The target was a DUF4440 domain-containing protein from Actinomycetota.

Target sequence: MGEPDRDAALLIAEQRLQEAQRNGDVAELDRLLDDRLVAIGPDGTRFSKADDLEGYRSGGSVVDELTQESLESLVVGTTGVTFVVCRVTGRFGGVPLTARLRYTRTWAFGADVGWRIVAAQLTVVG

Starting nanobody, numbered sequentially along the chain: QVQLQESGGGLVQAGGSLRLSCAKSGRTSRIHLVGWFRQAPGKEREFVAAILGIFDATNYADSVKGRFTILRDKGMNTAYLQMNSLEPEDTAVYYCAASTPPFGTLEDMEFWGQGTQVTVSS

A model of the two together, with the target as the first chain:
């Protein structure tokens, strides 16, 4: 797959991720998250892939609405980065949340698996 | 090992105010959810308030909404429950609770304090 095809594939992967989050689709999240994932929350809290999946499995992460407000991307060889602003409504740890979140997600491309997220950082922007 | 210690309880007249504190010690990196619960004699422990530190989002039981405020310091090392307009029905032992990732639900808090008594006299 050439780099322009990887660009299109990255945007599709981002859409798959957001749909999986909307639906609490743990199986799809498991396919999209690399086992080595490190995610950093707005307060500096570190989350693993296991943390993220268990959040959805347990009902600790429930997304009621997730609306993408912007998306930019960058592909350099087999590395992809998505820059996303989303508005989210949901419950996390049983606490209701309505917020605008800005993400940077770093993705790695593998020939067998496609794009998988290896790192993420998010902030609250409003 | 995370340890939680409540303080600030006591006796207060109806209409008064108290501020409870919950100090966290031990390996407390990654605490992201703190809650307050209370238990009156002969009743089940009930949810009062919670703060999800990573988003600074709060949740309150209907019975305390508008009267109680949950607050935190910036490192989540100390959480507070500001209790205003206290009523005799607020009399209970108040417990602080906390969770780390993967966060549980409010039904499944990971760490609990020993409790502090709040008594509201009429």

All structures and binding outcomes described here came from computation rather than experimental measurement.

## Design 1: CDR1

The binder with Arg30 to Trp and Leu33 to Ile was predicted to fall far short of the parent sequence. Arg30 had only grazed target Arg46, while Leu33 had rested against target Gly93. The variant could not be placed reliably, and neither mutation could be singled out.

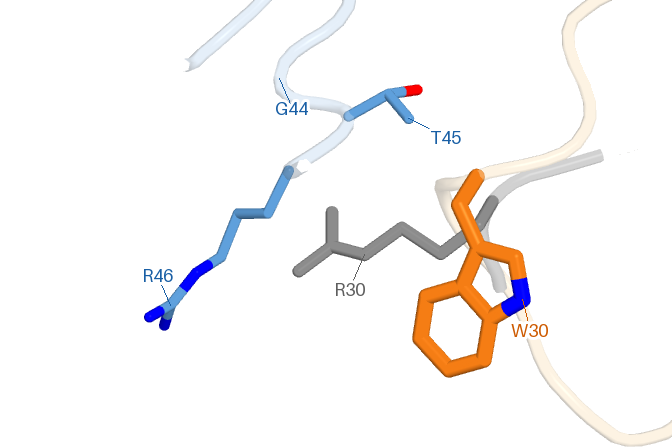
Arg30 to Trp beside target Gly44, Thr45 and Arg46, with the old side chain gray, the new one orange and the target blue. Only one of the repeated predictions is pictured each time, with dashes for its possible hydrogen bonds; the text follows the consensus of the predictions, so the two can differ.

## Design 2: CDR2 and CDR3

With Ile54 to His, Ala57 to Lys and Phe103 to His, predicted affinity sank far below that of the parent sequence. Ile54 had packed against target Asp43, Thr45 and Phe47, and Phe103 against target Gly60, Phe92 and Gly93. No dependable complex emerged, perhaps because polar groups had replaced nonpolar packing surfaces.

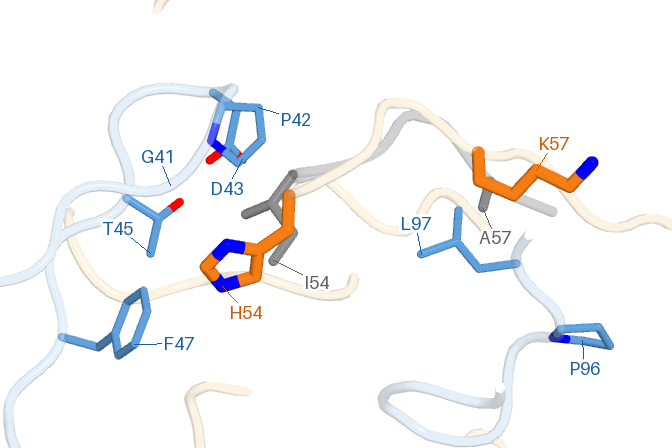
Ile54 to His and Ala57 to Lys near target Asp43, Phe47 and Leu97.

## Design 3: Positions 54, 59 and 102

Upon mutation of Ile54 to Val, Asn59 to Gly and Pro102 to Leu, the modelled complex formed far less readily. Glycine removed a side chain that had hydrogen-bonded to the target's Gly94 backbone, valine shortened a packing residue, and leucine replaced a rigid proline beside target Asp51. With the pose uncertain, their effects were inseparable.

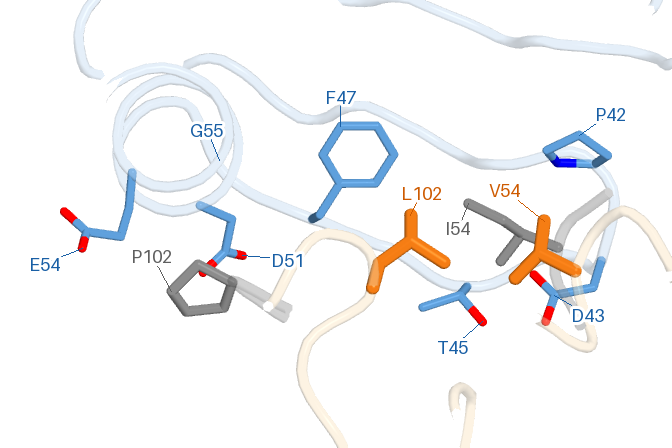
Ile54 to Val and Pro102 to Leu near target Thr45, Phe47 and Asp51.

## Design 4: Position 104

The binder with Gly104 to Pro was predicted to outbind the parent sequence, and replaced it. Like the glycine, the proline only brushed the target's Gly60 and Gly93, now along with Gly94. Elsewhere, binder Arg30 gained a salt bridge to target Asp43 and binder Phe55 reached target Phe92, while binder Pro101 lost its packing. Proline restricts backbone motion, so the benefit plausibly came from shaping CDR3.

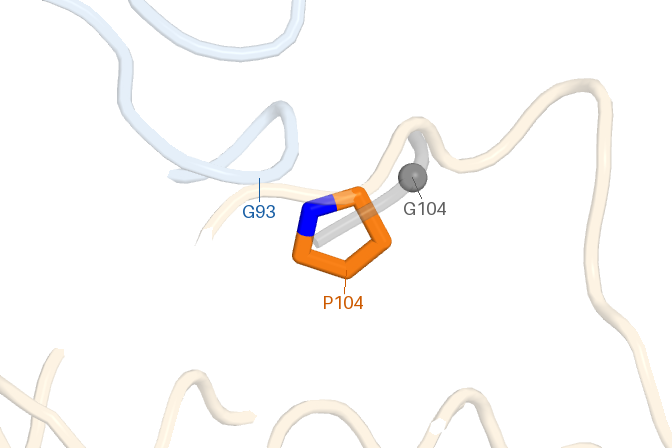
Gly104 to Pro beside target Gly93.

## Design 5: Position 54

The Ile54 to His variant's predicted affinity dropped far below that of the parent sequence. Isoleucine had covered target Gly41, Pro42, Asp43, Thr45 and Phe47, whereas histidine gave no trustworthy pose. This isolated mutation suggested that a rigid, polar ring suited the patch poorly.

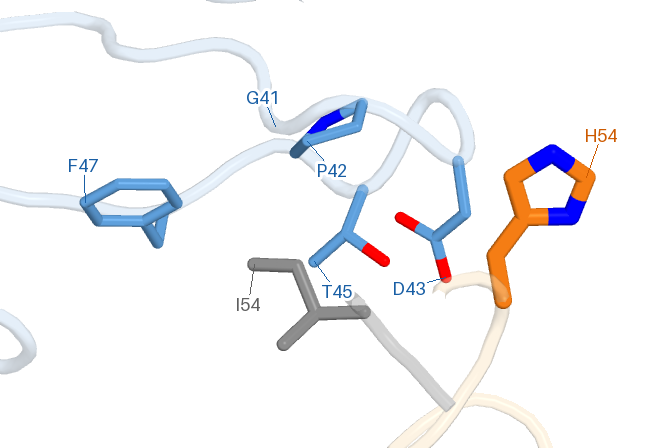
Ile54 to His, laid onto the parent's pose, near target Pro42, Thr45 and Phe47.

## Design 6: Positions 54 and 106

Upon mutation of Ile54 to Met and Leu106 to Val, the modelled complex formed less readily. Met54 gained a backbone hydrogen bond to target Asp43 but left target Gly41 and Thr45. The shorter Val106 gave up leucine's packing on target Gly94, and binder Arg30 lost its salt bridge. Neither mutation could be blamed individually.

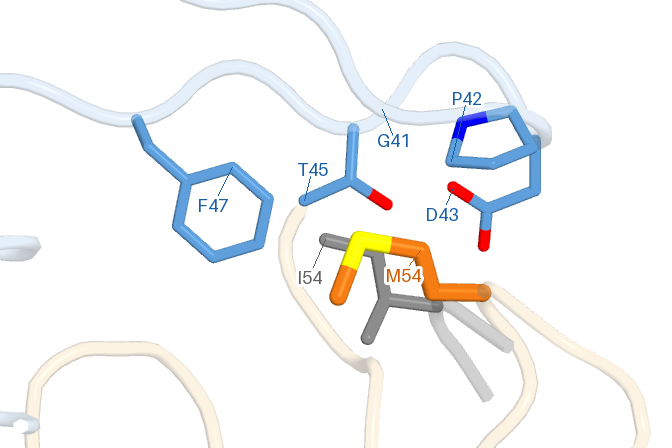
Ile54 to Met near target Pro42, Asp43 and Phe47.

## Design 7: Position 57

The binder with Ala57 to Thr was predicted to underperform the parent sequence by a wide margin. Alanine had lain in slight contact with target Val95, Pro96 and Leu97, and threonine left the pose unresolved. Such light contacts explained little, although a larger side chain may have crowded this strand or disturbed CDR2.

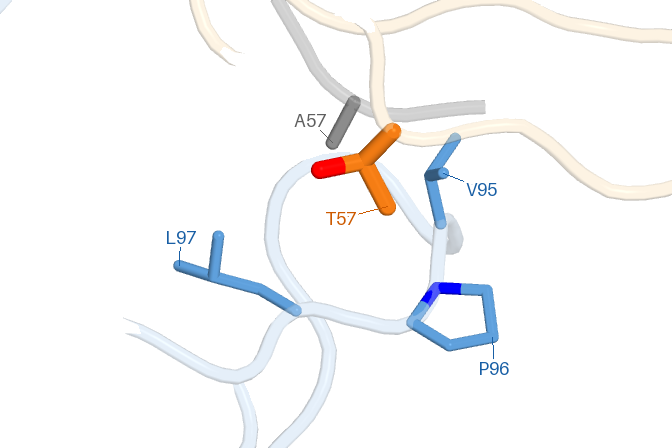
Ala57 to Thr beside target Val95, Pro96 and Leu97.

## Design 8: Positions 50, 55 and 104

With Ala50 to Val, Phe55 to Val and Pro104 to Thr, expected affinity fell far below that of the parent sequence. Val50 gained packing on target Val95. However, Phe55 had spanned target Pro42, Phe92, Leu97 and Leu101, whereas Val55 reached only target Leu97 and Val124. Poorer filling of this hydrophobic patch and loss of the proline could both have contributed.

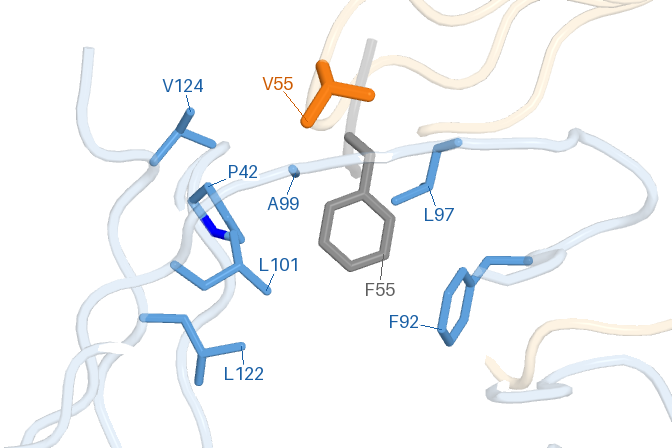
Phe55 to Val among target Pro42, Leu97, Leu101 and Val124.

## Design 9: Positions 57 and 106

Upon mutation of Ala57 to Thr and Leu106 to Val, the complex was predicted to form much less readily. No reliable pose was found. Because Thr57 alone had done the same, the result said little about shortening Leu106 against target Gly94.

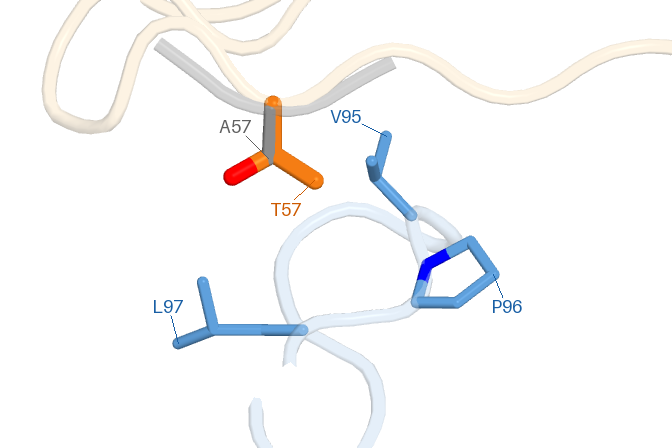
Ala57 to Thr, laid onto the parent's pose, beside target Val95, Pro96 and Leu97.

## Design 10: Positions 55, 103 and 104

The binder with Phe55 to Ile, Phe103 to Ser and Pro104 to Ser was predicted to be far weaker than the parent sequence. It lost the ring on the hydrophobic patch, the ring against target Phe47 and the proline's constraint. Any of these might have explained the lack of a credible pose.

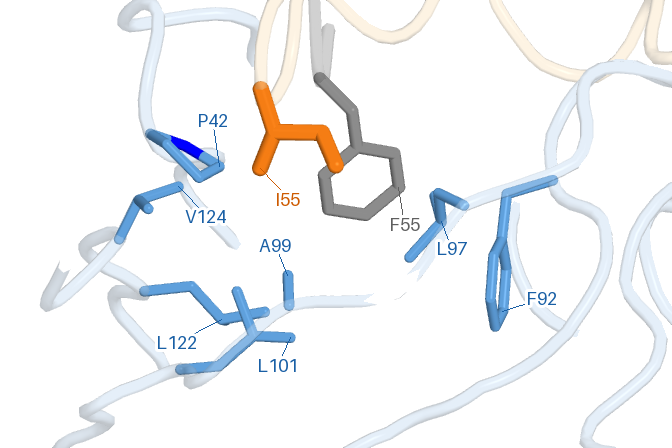
Phe55 to Ile among target Pro42, Phe92, Leu97 and Leu101.

## Design 11: Positions 57, 58 and 102

With Ala57 to Trp, Thr58 to Ser and Pro102 to Asn, computed affinity sank far below that of the parent sequence. Pro102 had packed on target Phe47 and Asp51, while Thr58 had merely skimmed target Val95 and Pro96. The undetermined pose was consistent with limited room at binder position 57, without isolating that cause.

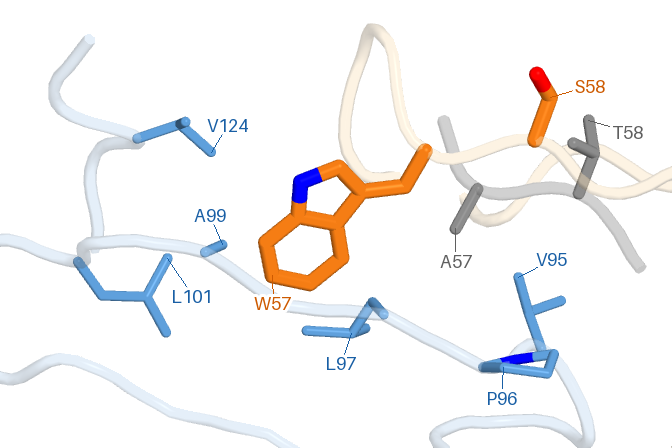
Ala57 to Trp and Thr58 to Ser near target Val95, Pro96 and Leu97.

## Design 12: Positions 53 and 54

Upon mutation of Gly53 to Ala and Ile54 to Met, the modelled complex formed more readily, and this design became the parent sequence. Ala53 still only grazed target Asp43, and the flexible, nonpolar Met54 covered the same residues as isoleucine. The new packing came from binder Phe103, against target Asp51, Asp52 and Gly55. Alanine may have steadied CDR2, but its contribution was not separable from methionine's.

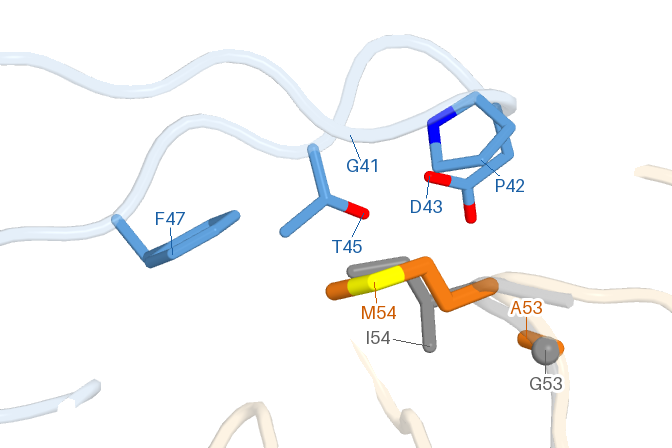
Ile54 to Met and Gly53 to Ala near target Asp43, Thr45 and Phe47.

## Design 13: Positions 30, 105 and 106

The binder with Arg30 to Asp, Thr105 to Asn and Leu106 to Asn was predicted to underperform the parent sequence. Asp30 lost the salt bridge to target Asp43, which its charge might have repelled. Asn105 traded packing on target Ser58 for a hydrogen bond to that residue's backbone, while the polar Asn106 retained little contact with target Gly94.

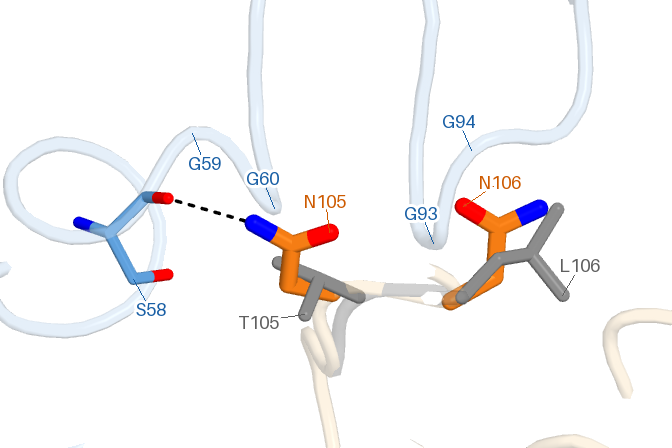
Thr105 to Asn and Leu106 to Asn near target Ser58, Gly93 and Gly94.

## Design 14: Position 30

The Arg30 to Ser variant's predicted affinity stayed about level with the parent sequence, which was retained. Serine made no lasting target contact, and binder His32 lost its hydrogen bond to target Thr45. The salt bridge to target Asp43 thus seemed dispensable, and its loss alone was unlikely to explain Design 13.

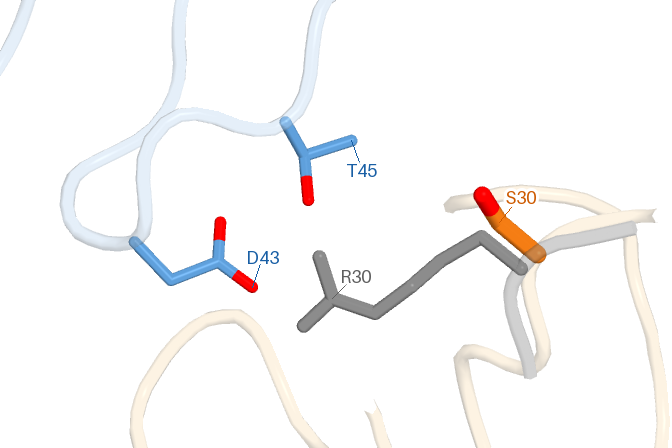
Arg30 to Ser near target Asp43 and Thr45.

## Design 15: Positions 59 and 103

Upon mutation of Asn59 to Ser and Phe103 to Ile, the modelled complex formed far less readily. The shorter Ser59 kept contact with target Val95 but lost Pro96 and the hydrogen bond to Gly94. Ile103 packed only on target Gly93, leaving Phe47, Asp51, Asp52 and Gly55. A broad ring probably covered that surface better, although Ser59 confounded the comparison.

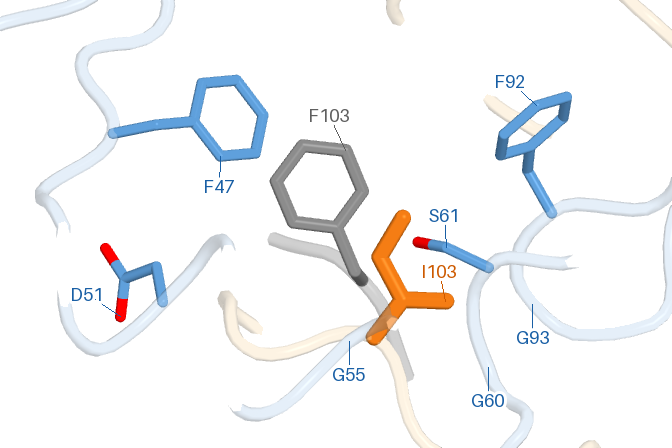
Phe103 to Ile near target Phe47, Asp51, Gly55 and Gly93.

## Design 16: Positions 30, 50 and 55

The binder with Arg30 to Phe, Ala50 to Lys and Phe55 to Tyr was predicted to trail the parent sequence badly. Phe30 lost the salt bridge, Lys50 hydrogen-bonded to the target's Gly93 backbone, and Tyr55 exchanged target Leu122 for Val124. Placing a charge beside target Val95, or a hydroxyl among the target's leucines, may have cost more than the new bond returned.

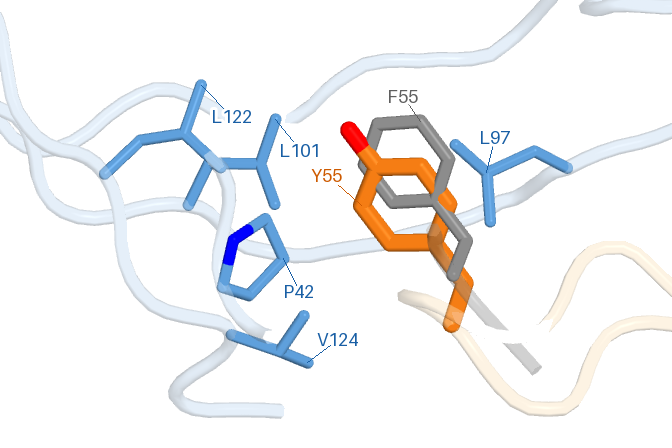
Phe55 to Tyr among target Pro42, Leu97, Leu101, Leu122 and Val124.

## Design 17: Positions 52, 102 and 106

With Leu52 to Tyr, Pro102 to Val and Leu106 to Val, predicted affinity rose above that of the parent sequence, and all three mutations were kept. Tyrosine's larger ring added target Gly93 to leucine's contacts with target Phe92 and Val95. Val102 preserved packing on target Phe47 and Asp51, as did Val106 on target Gly94. Binder Pro104 gained a backbone hydrogen bond with target Gly94, while binder Asn59 lost its own. No mutation could be credited alone, but Val106, like Met54, had now appeared in both weaker and stronger predicted binders.

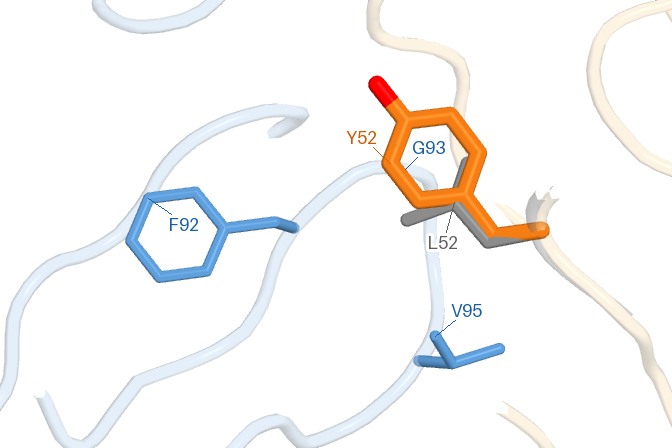
Leu52 to Tyr beside target Phe92, Gly93 and Val95.

## Requirements of the target

Design 17 was the best overall, with a confidently modelled interface and far stronger predicted binding than the starting nanobody. It carried Leu52 to Tyr, Gly53 to Ala, Ile54 to Met, Pro102 to Val, Gly104 to Pro and Leu106 to Val.

Final sequence: QVQLQESGGGLVQAGGSLRLSCAKSGRTSRIHLVGWFRQAPGKEREFVAAIYAMFDATNYADSVKGRFTILRDKGMNTAYLQMNSLEPEDTAVYYCAASTPVFPTVEDMEFWGQGTQVTVSS

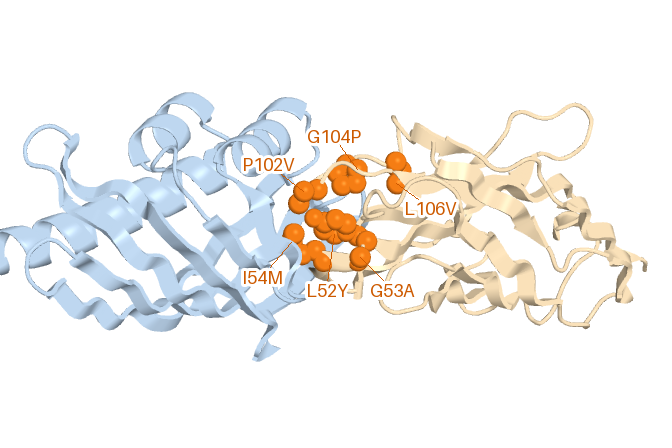
The final complex, with the target pale blue, the binder pale orange and the mutated side chains as orange spheres.

The predictions favored a largely nonpolar interface carried by CDR2 and CDR3. In CDR2, this meant Tyr52 against target Phe92 and Val95, methionine or isoleucine at position 54 against target Pro42, Thr45 and Phe47, and Phe55 against target Leu97, Leu101, Leu122 and Val124. In CDR3, it meant compact Val102 and aromatic Phe103 against target Phe47 and Asp51, with rigid Pro104 and nonpolar Val106 along the target's Gly93–Gly94 loop. Binder Arg30's salt bridge appeared optional.

The predictions most clearly disfavored His54 and Thr57 in the binder, each of which was tested alone. Other enlargements of Ala57 and replacements of Ala50, Phe55, Asn59 or Phe103 also accompanied large predicted losses, though always in combination with other mutations.